The target is a bacterial ABM domain-containing protein, or possibly one domain of it: MADGSFRLIIRQGINVGKIYDFRKLAEEFTSCTQAEEPGTLGYEWFVNEDGSECYLNEYYRDSEAFLTHFASIGPKIGQMLTISPLLEAIVLGDPSAEVKRALSMLEPKYYMPVVGFCR

The starting binder was a nanobody of 123 residues: QVQLQESGGGLVQAGGSLRLSCAASGQTDGIKPMGWFRQAPGKEREFVALINWRNGSTYYADSVQGRFTISRDNAETTVYLQMNSLKPEDTAVYYCAALGRIRGSPPDYEYYWGQGTQVTVSS

A model of the two together, with the target as the first chain:
């Protein structure tokens, strides 16, 4: 486990009839993140069977990596918010106070590390 | 069951200000307005501002940052959008949004939209 790393897990609804628009935006976010953010170690989208809900699993090397990502998605998040409400957020790890401030809109539930490894 | 009522739109000259209001009515069941979106002619609806009603945190679209201020009145479940330094590109129908709980199906919540209020900014 890298020092200062953490995960952000977001649950999102997908508006009726918007699954293809949602997938297109998710692909765009993923492509940009993968190309420009070496500090974002994981960025994975999972939809349920009927396409009504998604979990997004984000994995950051450190707090600075998240803040870079947060600044980068700002211009684009509005399109996603129109078709996909953010329902819940969970933080696994102990990011900086600045990250916690940036995430305050989502009221995340914070879980501190206990034990584990990630290859 | 819940209805969102926007008000405060109108015609204003560039550089002017307007204040929009959005109140929930009907059987609200704890549903509160939480944000504003807008749709200009021929364009897709776009995000403007969000507010977290519990802690007051705000988030703005880049295009309005520093010019618009979202606020809330927790006692009356009303959300406001103060729009300053208005530009012709701010011309749009402005929609209030709220997130309401749905029982028994994913997602647990859905958007409730108002009918919109027209804002027109002349040059």
């Amino acid at each position: 486990m890298a020092d200062g790393s953490f995960r952000l897990i977001i649950r999102q609804g997908i508006n009726v009839g918007k699954i293809y628009d949602f997938r297109k935006l998710a692909e765009e976010f993923t492509s940009c993140t993968q190309a420009e953010e070496p500090g974002t170690l994981g960025y994975e989208w999972f939809v349920n069977e009927d396409g009504s809900e998604c979990y997004l699993n984000e994995y950051y090397r450190d707090s600075e990596a998240f803040l870079t990502h947060f600044a980068s998605i700002g211009p684009k998040i509005g399109q996603m918010l129109t078709i996909s409400p953010l329902l819940e957020a969970i933080v696994l790890g102990d990011p900086s106070a600045e990250v916690k401030r940036a995430l305050s809109m989502l009221e995340p539930k914070y879980y501190m590390p206990v034990v584990g490894f990630c290859r | 069951q819940v209805q969102l009522q926007e008000s405060g739109g109108g015609l204003v000259q560039a550089g002017g200000s307007l204040r929009l209001s959005c109140a929930a009515s009907g059987q609200t069941d704890g549903i509160k307005p939480m944000g504003w979106f807008r749709q200009a002619p021929g364009k897709e609806r776009e995000f403007v501002a969000l507010i977290n009603w519990r802690n007051g945190s705000t988030y703005y679209a880049d295009s309005v940052q520093g010019r618009f201020t979202i606020s809330r009145d927790n006692a009356e479940t009303t959300v406001y959008l103060q729009m300053n330094s208005l530009k012709p590109e701010d011309t749009a129908v402005y929609y209030c949004a709220a997130l309401g709980r749905i029982r028994g199906s994913p997602p647990d919540y859905e958007y409730y939209w108002g009918q919109g209020t027209q804002v027109t900014v002349s040059s």

The site combined helical, strand and loop surfaces of the target. In the starting model, the nanobody's framework residues Phe37 and Phe47 lay against the target helix carrying Gly78, Leu81 and Thr82. CDR2 reached the target's Ser104, Met105 and Glu107, while CDR3 met the area around its Pro85 and Leu87. Residues are numbered sequentially along each chain, without an antibody numbering scheme.

Every structure and outcome here was computed, and no affinity was measured. Each round made substitutions in the template, meaning the best design up to that point, and compared the variant with it.

## Round 1: Tyr59Ser and Tyr111Gly

Tyr59Ser with Tyr111Gly was predicted to leave the binder holding the target far less tightly. In CDR2, Tyr59 had rested against the target's Phe70 and Ile77. In CDR3, Tyr111 had covered the target's Leu81 and Pro85 and hydrogen-bonded to the Leu81 backbone.

The variant could not be placed reliably on the target. Removing both rings plausibly left hydrophobic surface uncovered, though the loss cannot be assigned to either one.

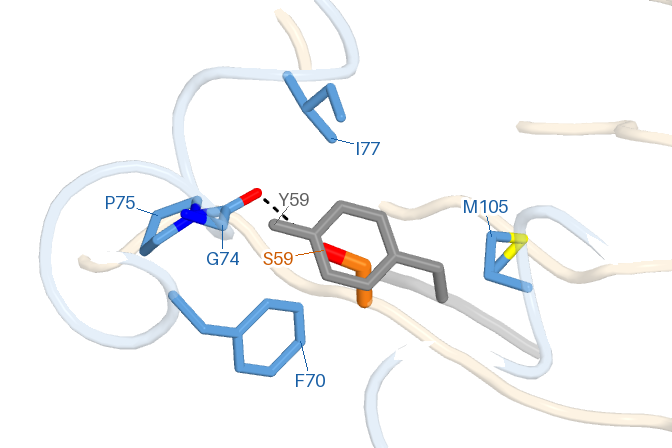
Tyr59Ser near the target's Phe70 and Ile77, with the old side chain in gray, the new one in orange and target residues in blue. The close-ups each come from a single predicted structure, whose polar contacts are dashed; only those that persist from model to model count as bonds in the text.

## Round 2: Asp108Ser

In simulations, the Asp108Ser variant bound much less favorably than the template and had no dependable binding position. This CDR3 aspartate had made no steady contact with the target, so the contacts do not explain the result. Its charge or its influence on the loop's shape may have mattered.

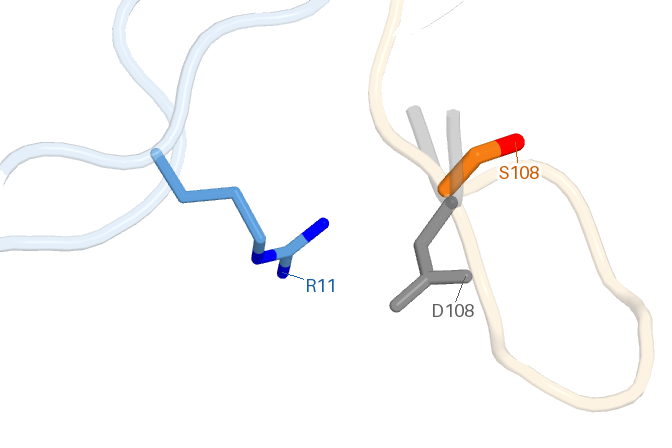
Asp108Ser beside the target's Arg11, with the variant laid onto the template's pose.

## Round 3: Asn55Tyr and Tyr111Ile

Set against the template, the Asn55Tyr and Tyr111Ile variant came out far weaker in the prediction, with its placement uncertain. Asn55 in CDR2 had hydrogen-bonded to the backbone of the target's Ser104, a bond that a long aromatic side chain would struggle to reproduce. Isoleucine at 111 remained hydrophobic but had no polar group to offer the target's Leu81 backbone. Either change could have been responsible.

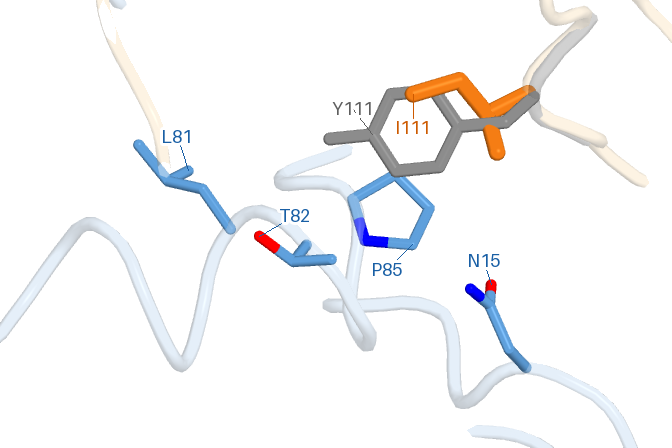
Tyr111Ile near the target's Leu81 and Pro85, overlaid on the template's pose.

## Round 4: Asn52Ser

For Asn52Ser, the computed verdict was a severely impaired binder. Asn52 in CDR2 had nestled against the target's Met105 and Glu107, hydrogen-bonding to the backbone of the former and also to the latter. With serine, no convincing complex emerged. Serine is polar too, but it is shorter and probably could not span the same partners.

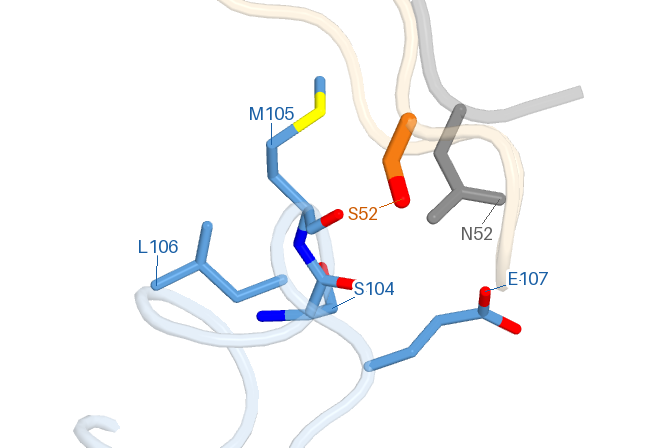
Asn52Ser beside the target's Met105 and Glu107, overlaid on the template's pose.

## Round 5: Ser57Arg

Ser57Arg probably loosened binding greatly, according to the model. The small CDR2 serine had hydrogen-bonded to the target's Ser104 while fitting against both Ser104 and Met105. The arginine variant had no well-defined position on the target, which suggests that this spot depended on a close fit that a long, charged side chain could not provide.

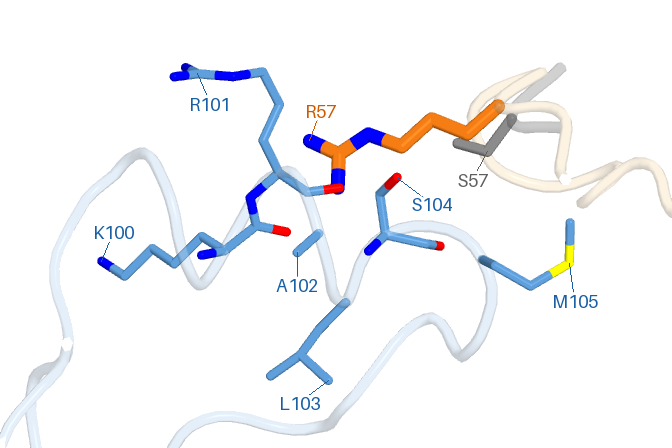
Ser57Arg near the target's Ser104 and Met105, overlaid on the template's pose.

## Round 6: Leu99Ile and Asp108Met

With Leu99Ile and Asp108Met in CDR3, simulated binding was far less favorable, and the binder's placement was unreliable. Leu99 had leaned on the target's Pro85, and isoleucine branches closer to the backbone, which could alter that fit. However, replacing Asp108 alone had already been very costly, so this round says little about isoleucine itself.

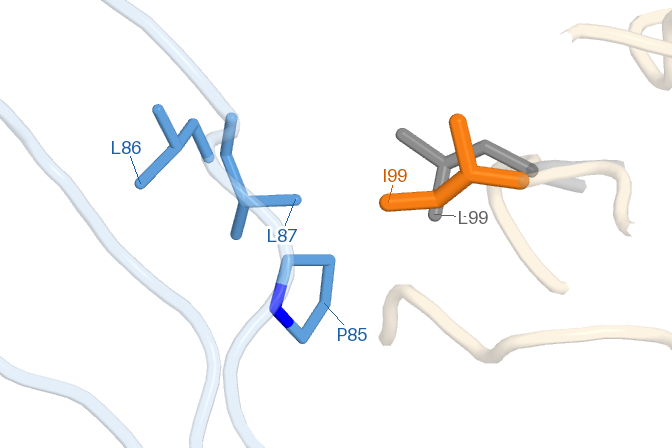
Leu99Ile near the target's Pro85 and Leu87, overlaid on the template's pose.

## Round 7: Asn52Ser and Asn55Gly

Next to the template, the Asn52Ser and Asn55Gly variant was predicted to bind far more weakly. These CDR2 asparagines had bonded to the target's backbone at Met105 and Ser104, respectively, and without them the model could not settle on an arrangement. Asn52Ser had done similar damage alone, so all that can be said of Gly55 is that it offered no rescue.

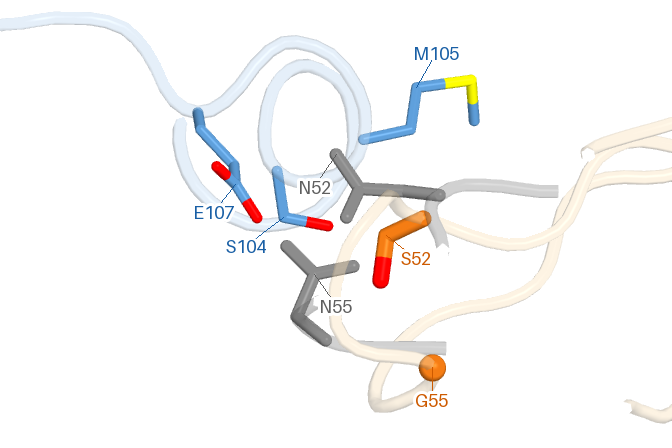
Asn52Ser and Asn55Gly near the target's Ser104, Met105 and Glu107.

## Round 8: Leu50Phe

Leu50Phe was judged a badly impaired binder in the calculations. Leu50, at the start of CDR2, had made a hydrophobic contact with the target's Leu81. Phenylalanine is also nonpolar, yet the variant yielded no trustworthy complex. Its wider, rigid ring may have been the wrong shape for the space.

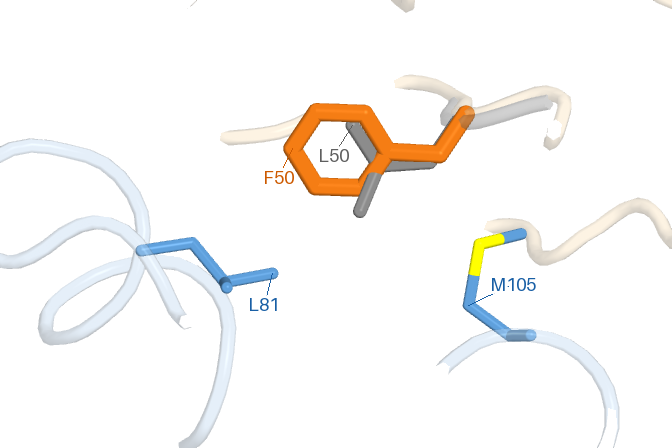
Leu50Phe near the target's Leu81 and Met105, overlaid on the template's pose.

## Round 9: Asn52Asp

Asn52Asp was expected to leave the binder far less tightly attached, and its position on the target became uncertain. Aspartate has nearly the shape of asparagine, but it lacks the amide's hydrogen-bond donor and carries a negative charge. That is likely a poor match for the target's Met105 backbone and acidic Glu107. Together with the serine result, it suggests that both reach and donor chemistry mattered.

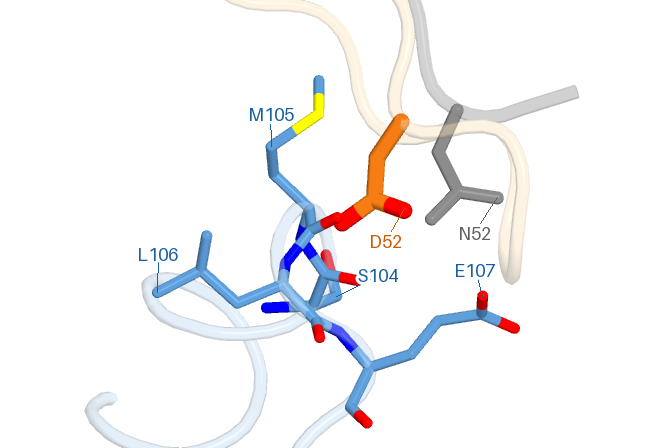
Asn52Asp beside the target's Met105 and Glu107, overlaid on the template's pose.

## Round 10: Tyr59Pro and Asp108Ile

Modelled with the target, the Tyr59Pro and Asp108Ile variant bound much less favorably and found no reliable position. Proline removed the ring that had covered the target's Phe70 and Ile77, and may also have strained the binder's backbone. Since Asp108 was lost too, the effects cannot be separated. The starting design was still the template.

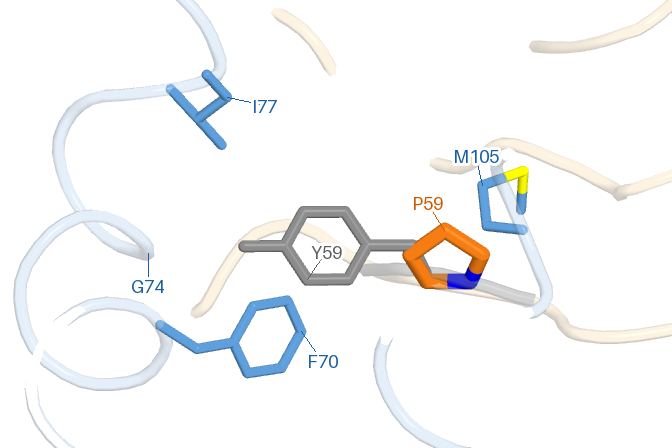
Tyr59Pro near the target's Phe70 and Ile77, overlaid on the template's pose.

## Round 11: Lys32Arg and Pro33Arg

Compared with the template, the Lys32Arg and Pro33Arg variant was predicted to bind far more tightly. Neither original CDR1 residue had touched the target steadily. Now Arg32 hydrogen-bonded to the backbone of the target's Leu87, while Arg33 bonded to the backbone of its Leu86 and Met105 and also lay against Met105.

Arginine's long reach and hydrogen-bond donors suit exposed backbone carbonyls, which may explain the gain, though neither substitution was tested alone. The binder gave up contacts from Leu50 to Leu81, Leu99 to Pro85 and Tyr109 to Leu87. This variant became the template.

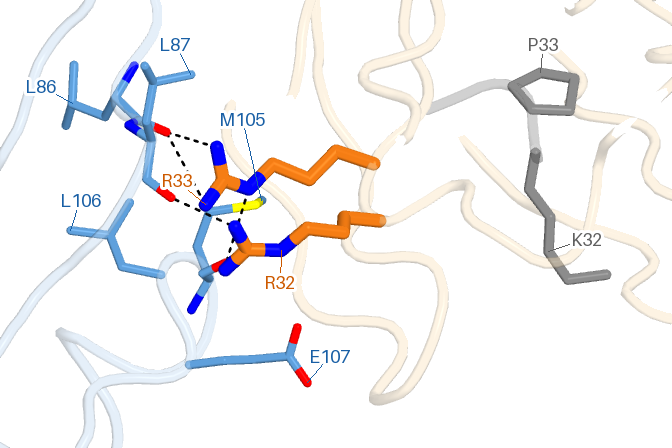
Lys32Arg and Pro33Arg near the target's Leu86, Leu87 and Met105, with the old binder laid onto the new pose.

## Round 12: Asp108Ser and Tyr111Glu

The predicted verdict on Asp108Ser with Tyr111Glu was a greatly impaired binder. In the new template, Asp108 had formed a salt bridge with the target's Arg11, despite also lying near its negatively charged Glu53. Ser108 made no steady contact. At position 111, glutamate traded the tyrosine's contact with the target's Pro85 for a hydrogen bond to its Asn15.

The binder also shifted, and its Asn52 lost the hydrogen bond to the target's Glu107. The missing salt bridge is a plausible cause, but this round could not isolate it.

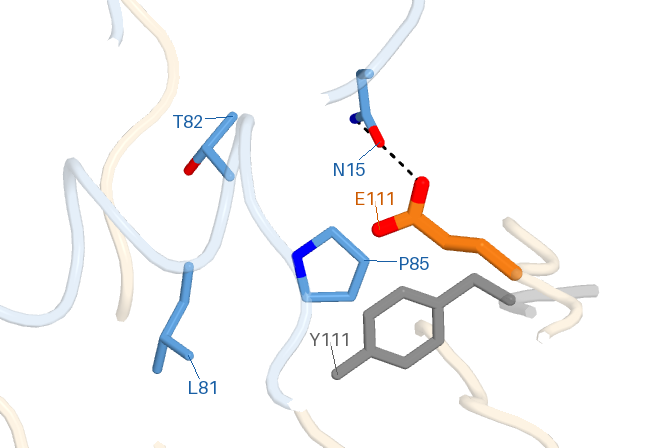
Tyr111Glu near the target's Asn15, Leu81 and Pro85.

## Round 13: Gly100Arg and Glu110Tyr

Gly100Arg with Glu110Tyr probably tightened binding, going by the prediction. Neither CDR3 position touched the target steadily before or after, so any effect was presumably indirect, perhaps through the loop's shape.

The neighbors did change. The binder's Arg101 gained a hydrogen bond to the target's Leu87 backbone, while coming close to the like charge of Arg11, and Tyr109 reached the target's Gly13. Meanwhile, Arg32 lost its bond to Leu87, Arg33 lost its bond to Met105, and Tyr111 left Pro85. Both substitutions were carried into the template.

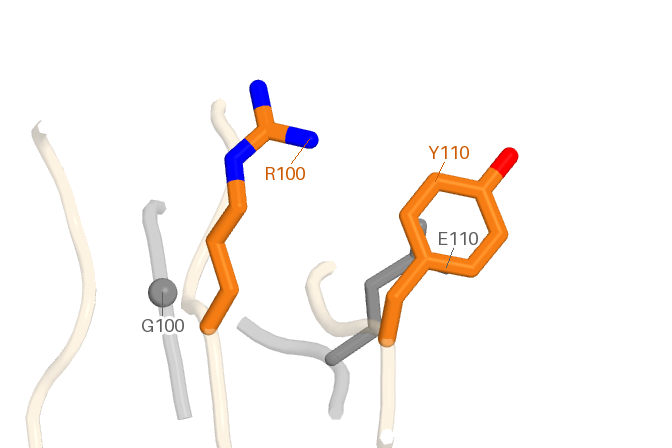
Gly100Arg and Glu110Tyr, with no target residue close enough to be drawn.

## Round 14: Ser57His

In the simulated complex, Ser57His bound less favorably than the template. Histidine kept the hydrogen bond and contact with the target's Ser104 but lost the contact with Met105. The predicted penalty was milder than arginine's had been on the starting design. Both results suggest that serine's compact fit mattered as well as its ability to hydrogen-bond.

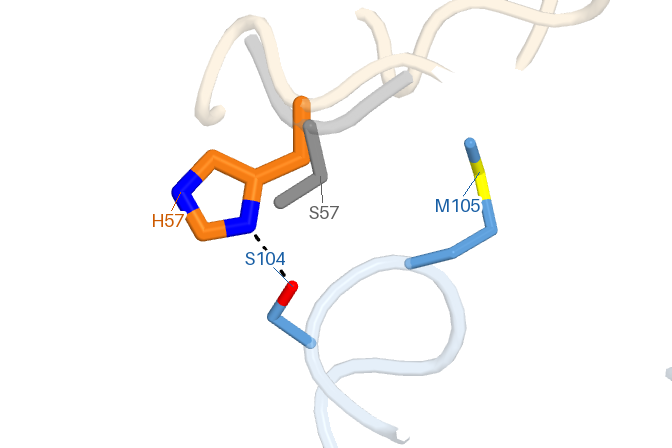
Ser57His beside the target's Ser104 and Met105.

## Round 15: Asn52Asp

Asn52Asp, measured against this later template by prediction alone, bound far more weakly and again could not be positioned with confidence. Asn52 had still been bonding to the target's Met105 backbone and lying against Met105 and Glu107, though it no longer bonded to Glu107. The gains in CDR1 and CDR3 apparently could not offset a lost donor and a negative charge here.

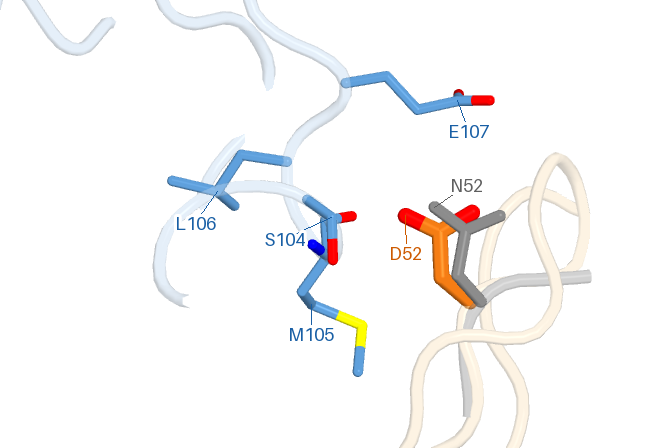
Asn52Asp near the target's Met105 and Glu107, overlaid on the template's pose.

## Round 16: Tyr111Glu

For Tyr111Glu alone, the computed verdict was an improved binder, and it became the template. By now Tyr111 only grazed the target's Leu81, whereas glutamate settled against Pro85. Its methylene groups may have suited the proline ring, and no salt bridge appeared to explain the gain.

This casts suspicion on Asp108Ser as the cause of the loss in round 12, although the template had changed in between.

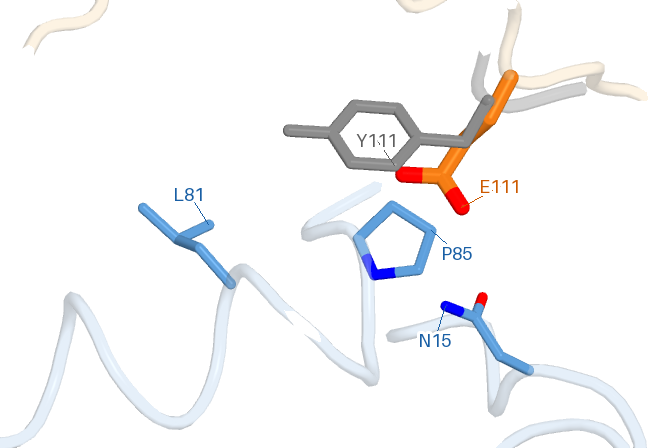
Tyr111Glu near the target's Pro85, Leu81 and Asn15.

## Round 17: Ser57Gly and Tyr109Met

Ser57Gly with Tyr109Met was predicted to loosen the binder's hold. Glycine lost the hydrogen bond to the target's Ser104 and only brushed Met105. In CDR3, Tyr109 had spread across the target's Gly13, Pro85 and Leu87, while the narrower methionine retained only Leu87. The binder's Asp108 also came near the like charge of the target's Glu53. Any of these changes could have contributed.

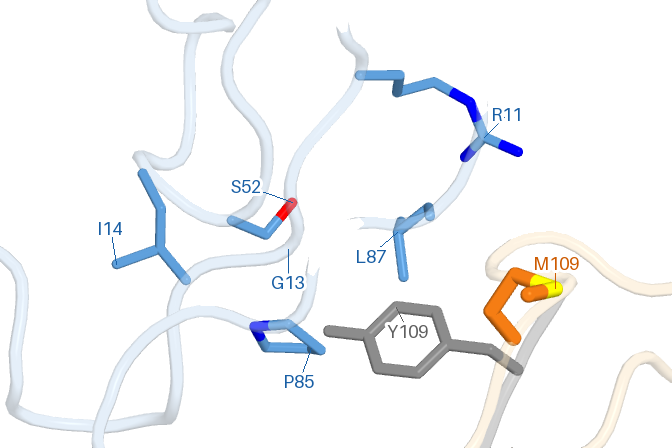
Tyr109Met near the target's Gly13, Pro85 and Leu87.

## Round 18: Arg33Leu and Glu111Thr

In simulations, the Arg33Leu and Glu111Thr variant bound far less favorably than the template. Leucine's side chain could not replace Arg33's hydrogen bond to the target's Leu86 backbone, and it scarcely met Met105. Threonine likewise kept only a faint contact with the target's Pro85. Both replacements are shorter, so lost reach is a reasonable explanation, though their shares are unknown.

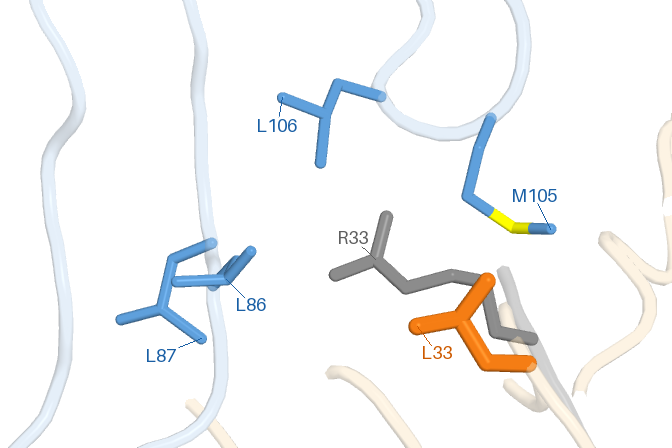
Arg33Leu near the target's Leu86 and Met105.

## The final design

The best design was the one from round 16, predicted to bind far better than the start and with a confidently modelled interface. It carried Lys32Arg, Pro33Arg, Gly100Arg, Glu110Tyr and Tyr111Glu.

Its sequence was: QVQLQESGGGLVQAGGSLRLSCAASGQTDGIRRMGWFRQAPGKEREFVALINWRNGSTYYADSVQGRFTISRDNAETTVYLQMNSLKPEDTAVYYCAALRRIRGSPPDYYEYWGQGTQVTVSS

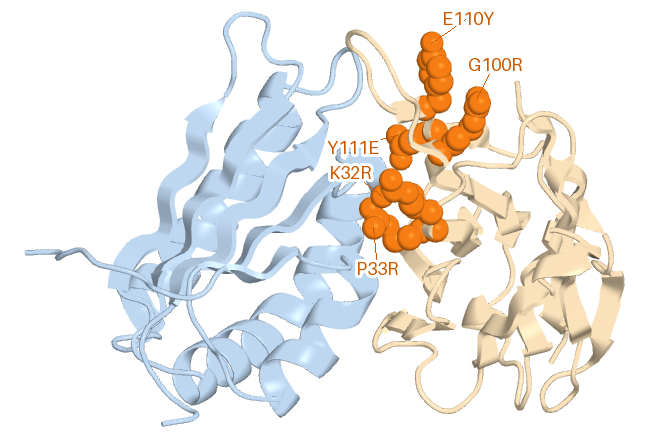
The whole final complex, with the target in pale blue, the binder in pale orange and side chains that differ from the start as orange spheres.

## What this target wants

The predictions favor closely fitted polar side chains along the target's Ser104 to Glu107 stretch. The clearest evidence is for the binder's Asn52, where serine and aspartate were both very costly, and Ser57, where larger residues fared worse. Beside them, Asn55 bonded to the Ser104 backbone and Arg54 formed a salt bridge with Glu107.

They also favor long hydrogen-bond donors facing the target's Leu86 and Leu87 backbone, supplied by the binder's Arg33 and Arg101. Arg101 additionally paired with the target's Glu88, and Asp108 with its Arg11, although each also sat near a like charge. Every variant lacking Asp108 was predicted to bind far worse.

The remaining surface was largely covered by nonpolar contacts. The binder's Phe37 and Phe47 met the helix around Leu81, Tyr59 met Phe70 and Ile77 and bonded to the Gly74 backbone, and Leu50 ended up against Met105. Leu99 and Tyr109 covered Leu87, while Tyr109 and Glu111 met Pro85. Glutamate was favored over tyrosine at 111 in the later template.

The predictions argue against extra bulk at binder positions 50 and 57, a shorter or acidic residue at 52, and loss of the aspartate at 108. With less certainty, because those substitutions came in pairs, they also discourage shortening Arg33 or removing the rings at 59 and 109.